# Side-chain review of a nanobody against a UPF0033 domain

The starting design was a 123-residue nanobody (VHH), set mainly through CDR2 and CDR3 against a largely helical face of a UPF0033 domain-containing protein from Gammaproteobacteria. All structures and binding effects here were computed rather than measured, and may be mistaken.

Target sequence: MSEIPSKIELDARGLSCPMPLLKLKQQLNCMQIGQWIEVKTTDPGSLRDFAAFTAMVGHIIHEQSEQDNEYLFIIEKRV

Starting nanobody: EVQLVESGGRLVRTGGSLRLSCAASGFTDDNYAIGWFRQAPGKEREVVAAIHVSGGSPWHADFVKGRFTISRDNAKNTVYLQMNSLKPEDTAVYYCAAEALYEEKVYEDFDYWGQGTQVTVSS

Structure prediction before any mutation:
């Protein structure tokens, strides 16, 4: 029947602002509308940047969590 | 409109120091990144360092960590690149560039670019 869909992942840990957002933008440019991406960051500035970017552009953050000084985002490309 | 003007590039000896300046104007808000890029003859342009205009810890490429420091003087809208322990391989035209962070633009190049300033490091 089905294969498990490949995950799109972006590892932006160890990067300070603005680099995690810039890398997310680069990766989103390579994606299709409707695809999801998992992003990991360590700079707390990513919380502001990802929220502001997705809200202003129109993407959806489906999940946002924090564990062990790392942040995880699940984001859907909508535009 | 965003405008960026670099200055400070000159000839320096290996091991020397140099400070580049980028006068930035025309920002409509604080939601920009400003970065320094460099391009040596026959090479692709590469990002050296970047900061968020609204603040936060700056970012530096691994090949310059410990040697170069990007900083910003908010009062004067000026971004600096302090370059220490210069090597001949740092010889390049250095560009200041800005990117509107919360827009759906392709990252490959920043939106706005200065004219560039030449840094030459001699032995």
């Amino acid at each position: 029947m089905s294969e498990i869909p490949s995950k799109i992942e972006l590892d932006a840990r160890g990067l300070s602002c603005p680099m995690p957002l810039l890398k997310l933008k680069q990766q989103l440019n390579c994606m299709q509308i409707g695809q999801w991406i998992e992003v990991k960051t360590t700079d707390p500035g990513s919380l502001r940047d990802f929220a502001a970017f997705t809200a202003m552009v129109g993407h959806i953050i489906h999940e946002q969590s924090e564990q062990d000084n790392e942040y995880l985002f699940i984001i859907e490309k909508r535009v | 409109e965003v405008q960026l003007v670099e200055s400070g590039g000159r000839l320096v000896r290996t091991g020397g120091s140099l400070r580049l300046s980028c006068a930035a104007s025309g920002f409509t808000d604080d939601n920009y990144a400003i970065g320094w890029f460099r391009q040596a003859p026959g090479k692709e342009r590469e990002v050296v360092a970047a900061i968020h205009v609204s603040g936060g810890s700056p970012w530096h490429a691994d090949f310059v960590k410990g040697r170069f420091t990007i900083s910003r003087d908010n009062a004067k809208n000026t971004v600096y690149l302090q370059m220490n322990s210069l090597k001949p391989e740092d010889t390049a035209v250095y560009y200041c560039a800005a990117e509107a962070l919360y827009e759906e633009k392709v990252y490959e190049d920043f939106d706005y670019w200065g004219q560039g300033t030449q840094v030459t490091v001699s032995s």

Numbering runs sequentially along each chain, without an antibody scheme, and residues are the nanobody's unless marked as the target's.

Ala33 and Ala50 rested against target Pro18, Trp59 covered target Leu15 and Met19, and His52 hydrogen-bonded to target Asp49. In CDR3, Leu101, Tyr102 and Phe110 met nonpolar helical surface, while Glu99 and the nearby backbone held target Lys25. This design was the first incumbent, the running best from which each mutant was made and against which it was judged.

## 1. p.Trp59Ser + p.Val106Ile

Predicted binding was weaker, and no reliable pose emerged. Serine is too small and polar to cover target Leu15 and Met19 as the Trp59 indole had. That seems a likelier cause than enlarging Val106, which only grazed target Asn29, but the mutations were not separated.

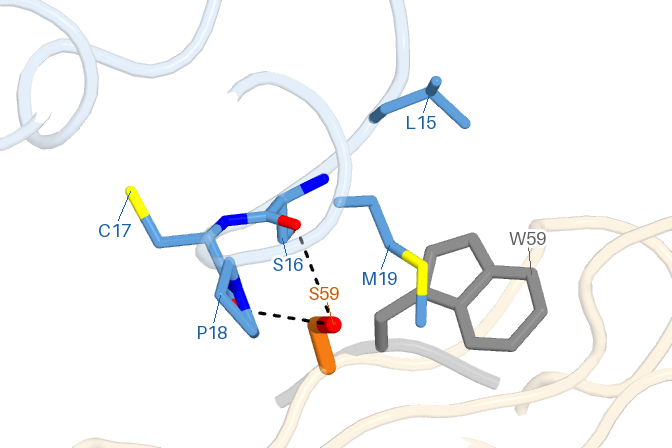
Position 59 in p.Trp59Ser, with the old side chain gray, the new one orange and target Leu15 through Met19 blue. Each close-up shows one of several predicted models, with close polar atoms joined by dashes; the description keeps to bonds found in a majority of the models.

## 2. p.Ala50Tyr + p.Tyr107His

This mutant was inferior by the score and could not be placed with confidence. Tyr107 had made no consistent contact, whereas the Ala50 methyl lay against target Pro18, where a tyrosine ring may not fit.

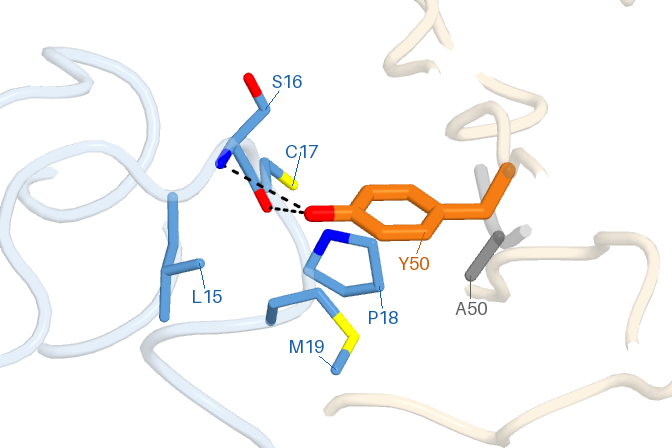
The p.Ala50Tyr site beside target Leu15 through Met19.

## 3. p.Tyr102Asn

The mutant was predicted to bind worse, with an uncertain pose. Tyr102 had nestled among target Leu21, Asp49, Ala52, Phe53 and Met56, hydrogen-bonding to the aspartate. Asparagine can also donate hydrogen bonds, but probably lacked the reach and nonpolar surface to fill this site.

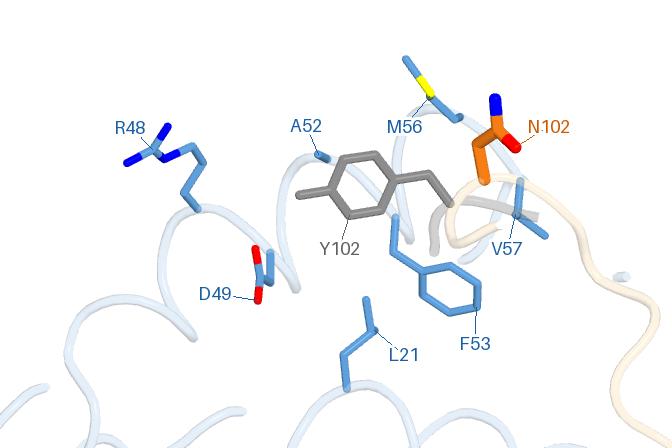
A view of p.Tyr102Asn among target Leu21, Asp49, Ala52, Phe53 and Met56.

## 4. p.Tyr107His

Predicted binding was stronger, and this mutant became the incumbent. Neither side chain touched the target consistently, so the benefit may have been indirect. Elsewhere, Lys105 settled against target Lys25 and Gln26, while Trp59 lost its backbone hydrogen bond to target Ser16. The result also pointed to Tyr50 as the liability in mutant 2.

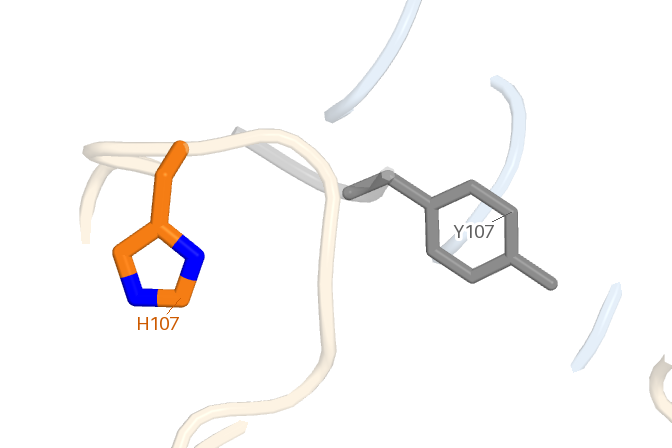
The p.Tyr107His site, with the old binder overlaid on the new pose and no target residue near enough to draw.

## 5. p.His52Ser + p.Glu103Gly

This was expected to be a much weaker binder, and it had no dependable pose. Serine may be too short to keep the His52 hydrogen bond to target Asp49. Glu103 had bonded to target Lys25 through its backbone, which glycine retains but may make too flexible.

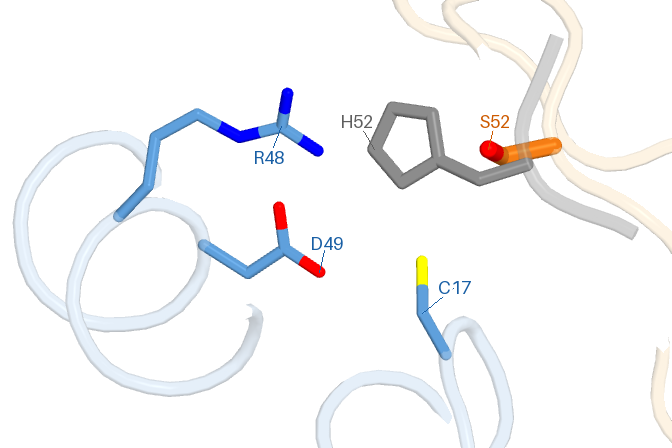
The p.His52Ser mutation with target Cys17, Arg48 and Asp49.

## 6. p.His52Ser + p.Glu104Asp

By the score, the pair was inferior to the incumbent. Ser52 lost the bond to target Asp49 and only brushed target Cys17 and Pro18. Asp104 stayed against target Val57 but, one carbon shorter, lacked the glutamate's hydrogen bond to target His59 and salt bridge to target Lys77. Trp59 and Lys105 also lost packing, leaving several possible causes.

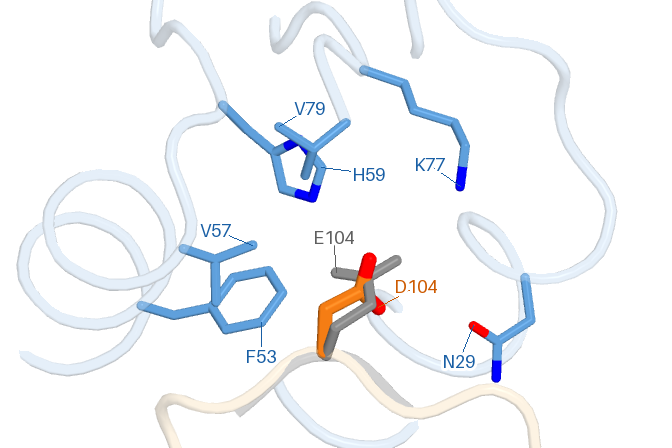
A close-up of p.Glu104Asp near target Val57, His59 and Lys77.

## 7. p.Gly55Arg + p.Glu104Val

The mutant was predicted to bind better, and both mutations were carried forward. Where glycine had made no lasting contact, Arg55 formed a salt bridge with target Asp49, despite the like charge of target Arg48 nearby. Val104 gave up the glutamate's polar contacts but offered target Val57 a nonpolar partner. His52 also gained packing against target Pro18, and Ser57 a hydrogen bond to the backbone of target Cys17. Neither mutation could be credited alone.

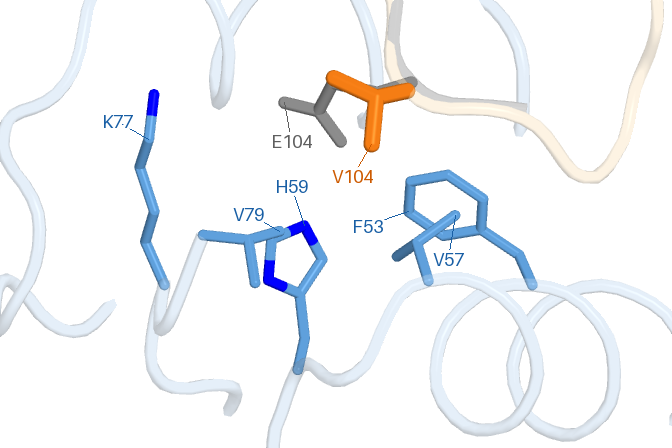
The p.Glu104Val site with target Phe53, Val57, His59 and Lys77.

## 8. p.Glu103Asp + p.Val106Trp

Predicted binding was far weaker. Trp106 spread across target Asn29, His59 and Lys77, and Leu101 reached target Leu22. However, Asp103 lost the backbone bond to target Lys25, and Lys105 left target Lys25 and Gln26. The added packing apparently could not offset a disturbed grip on that target lysine.

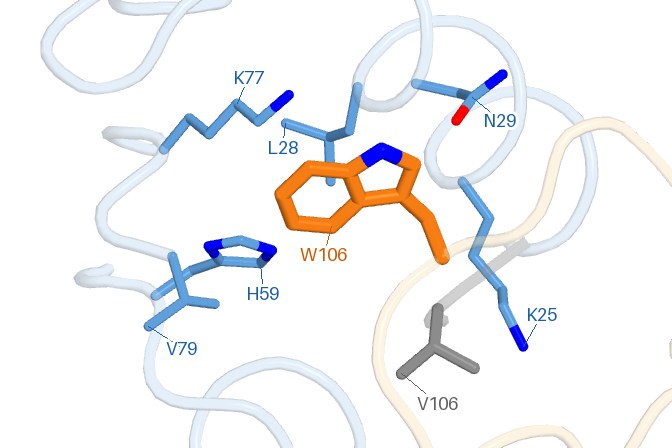
A view of p.Val106Trp near target Asn29, His59 and Lys77, with the old binder overlaid on the new pose.

## 9. p.Tyr102Trp + p.Glu103Asp

Far inferior by the score, this mutant had no trustworthy placement. Tryptophan is bulkier than tyrosine and has no hydroxyl to offer target Asp49. Asp103 had already appeared in a poorly ranked mutant, so either change could have contributed.

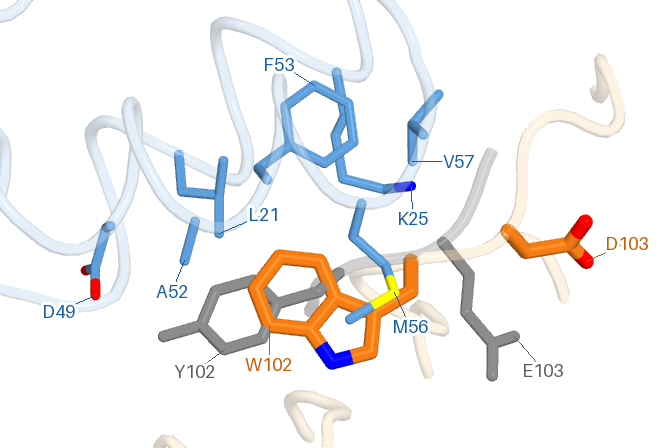
The p.Tyr102Trp + p.Glu103Asp pair beside target Leu21, Lys25, Asp49 and Phe53.

## 10. p.Tyr102Phe + p.Val104Phe

The pair was predicted to bind much worse and left the pose unresolved. Phe102 kept the ring, but its side chain could not hydrogen-bond to target Asp49. Phe104 may have crowded the spot where valine had met target Val57.

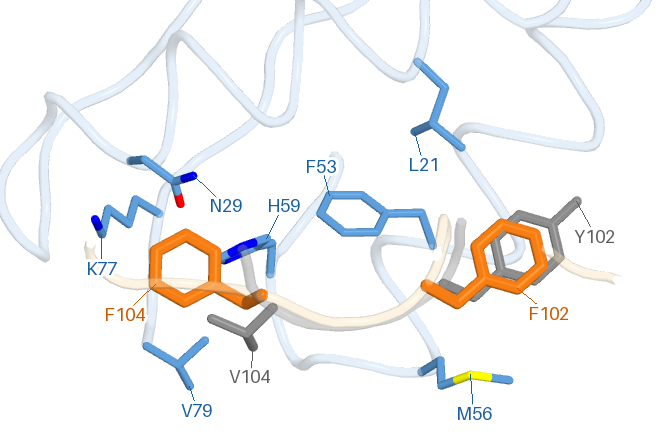
A view of p.Tyr102Phe + p.Val104Phe with target Leu21, Phe53, Met56 and His59.

## 11. p.Glu99Asp + p.Phe110Ile

A much weaker binder was expected, and no convincing complex was modelled. Both original residues had leaned on target Leu22, and Glu99 had formed a salt bridge with target Lys25. Each replacement kept the charge or nonpolar character but shortened the reach, which may have mattered more.

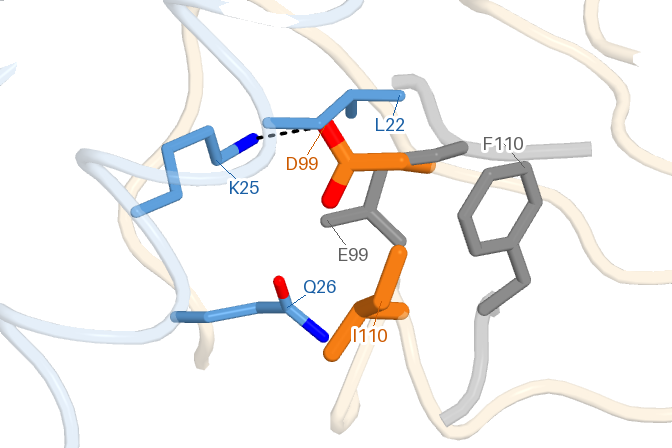
The p.Glu99Asp + p.Phe110Ile sites around target Leu22, Lys25 and Gln26.

## 12. p.Ala100Asp + p.His107Ser

This mutant was predicted to bind worse. Contacts at the mutated sites did not explain why: position 100 kept its backbone bond to target Lys25, and Ser107 skimmed target Asn29 as the incumbent's histidine had. Elsewhere, Ser57 lost its bond to target Cys17, and Tyr102 its packing against target Asp49.

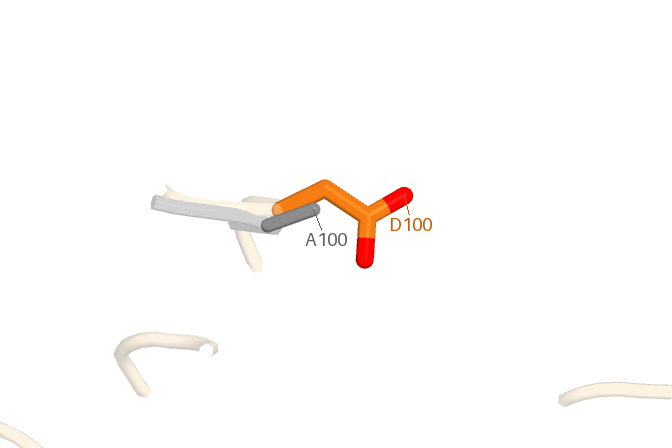
The p.Ala100Asp site, with no target residue close enough to show.

## 13. p.Leu101Val + p.Phe110Met

Predicted binding was much weaker, with no reliable pose. Leu101 and Phe110 had covered target Leu21 and Leu22, respectively. Both replacements were still hydrophobic, suggesting that shape mattered at one or both sites.

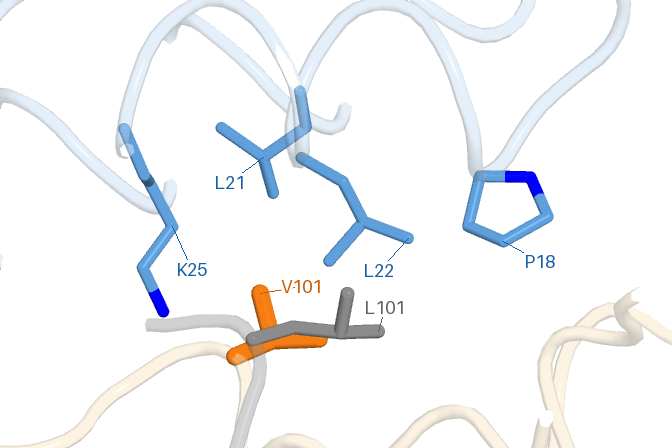
A view of p.Leu101Val near target Pro18, Leu21, Leu22 and Lys25, with the mutant overlaid on the earlier pose.

## 14. p.Pro58Thr + p.Val106Tyr

Superior by the score, this mutant became the incumbent. Thr58 kept the backbone bond to target Ser16, and Tyr106, like valine, only grazed target Asn29. Arg55 gained packing against target Gly45. Removing proline's constraint may have let CDR2 settle, but the contacts explained little and neither mutation was tested alone.

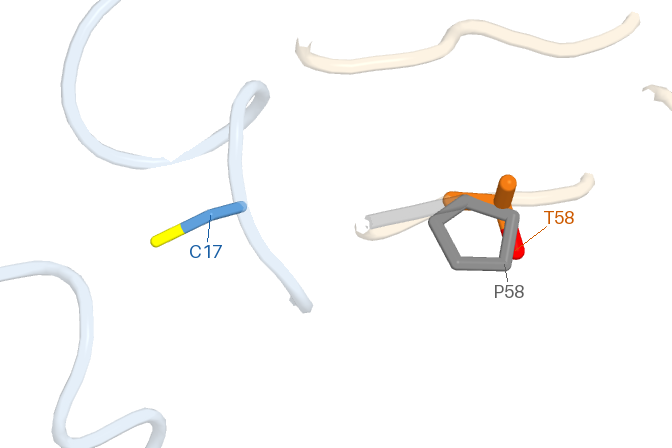
The p.Pro58Thr mutation next to target Cys17.

## 15. p.Leu101Val

This mutation alone was expected to give a far weaker binder, and the pose was uncertain. Valine is shorter and branches nearer the backbone, so it may have missed target Leu21 or strained the backbone bond to target Lys25. It could have been enough to account for mutant 13.

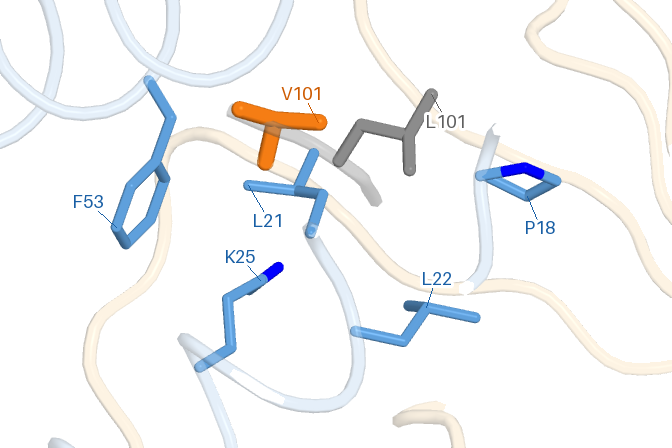
The p.Leu101Val site among target Pro18, Leu21, Leu22, Lys25 and Phe53.

## 16. p.Tyr102His

The mutant was predicted to bind far worse. Of tyrosine's partners, His102 kept only target Met56, suggesting that the smaller, more polar ring could not span the site. His52 and Ser57 also lost their hydrogen bonds to the target. New packing elsewhere, including Val104 against target Val79, did not compensate.

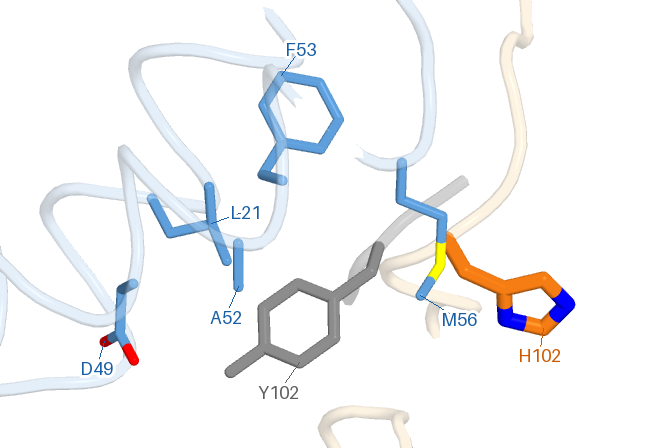
A close-up of p.Tyr102His with target Leu21, Asp49, Ala52, Phe53 and Met56.

## The final design

Mutant 14 was the best overall, carrying p.Gly55Arg + p.Pro58Thr + p.Glu104Val + p.Val106Tyr + p.Tyr107His. Its predicted binding was far stronger than the starting design's, and its interface was modelled with confidence.

Final sequence: EVQLVESGGRLVRTGGSLRLSCAASGFTDDNYAIGWFRQAPGKEREVVAAIHVSRGSTWHADFVKGRFTISRDNAKNTVYLQMNSLKPEDTAVYYCAAEALYEVKYHEDFDYWGQGTQVTVSS

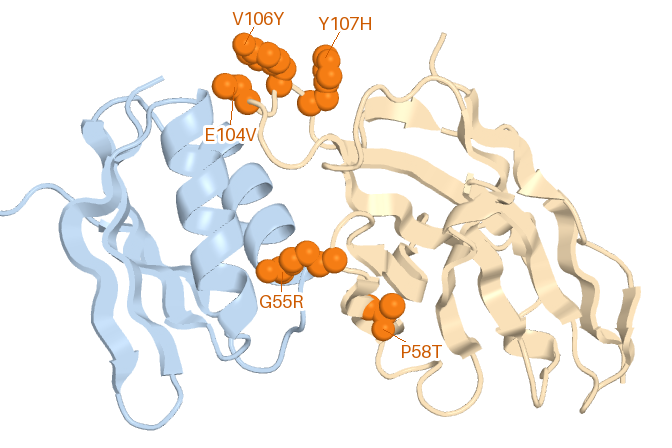
The whole final complex, with the target pale blue, the nanobody pale orange and the changed side chains as orange spheres.

## What this target wants

The predictions favored a closely fitted CDR3. The clearest evidence was for Tyr102, whose ring filled a nonpolar site while bonding to target Asp49, and for Leu101 against target Leu21. Paired mutations also supported keeping Glu99 and Glu103 around target Lys25, aromatic Trp59 and Phe110, small Ala50 and hydrogen-bonding His52.

Predicted gains came from around this core: His107 alone, cationic Arg55 with compact, nonpolar Val104, and Thr58 with Tyr106. The predictions argued against replacing Tyr102, shortening core side chains even conservatively, crowding target Pro18, or adding packing at the expense of the hold on target Lys25.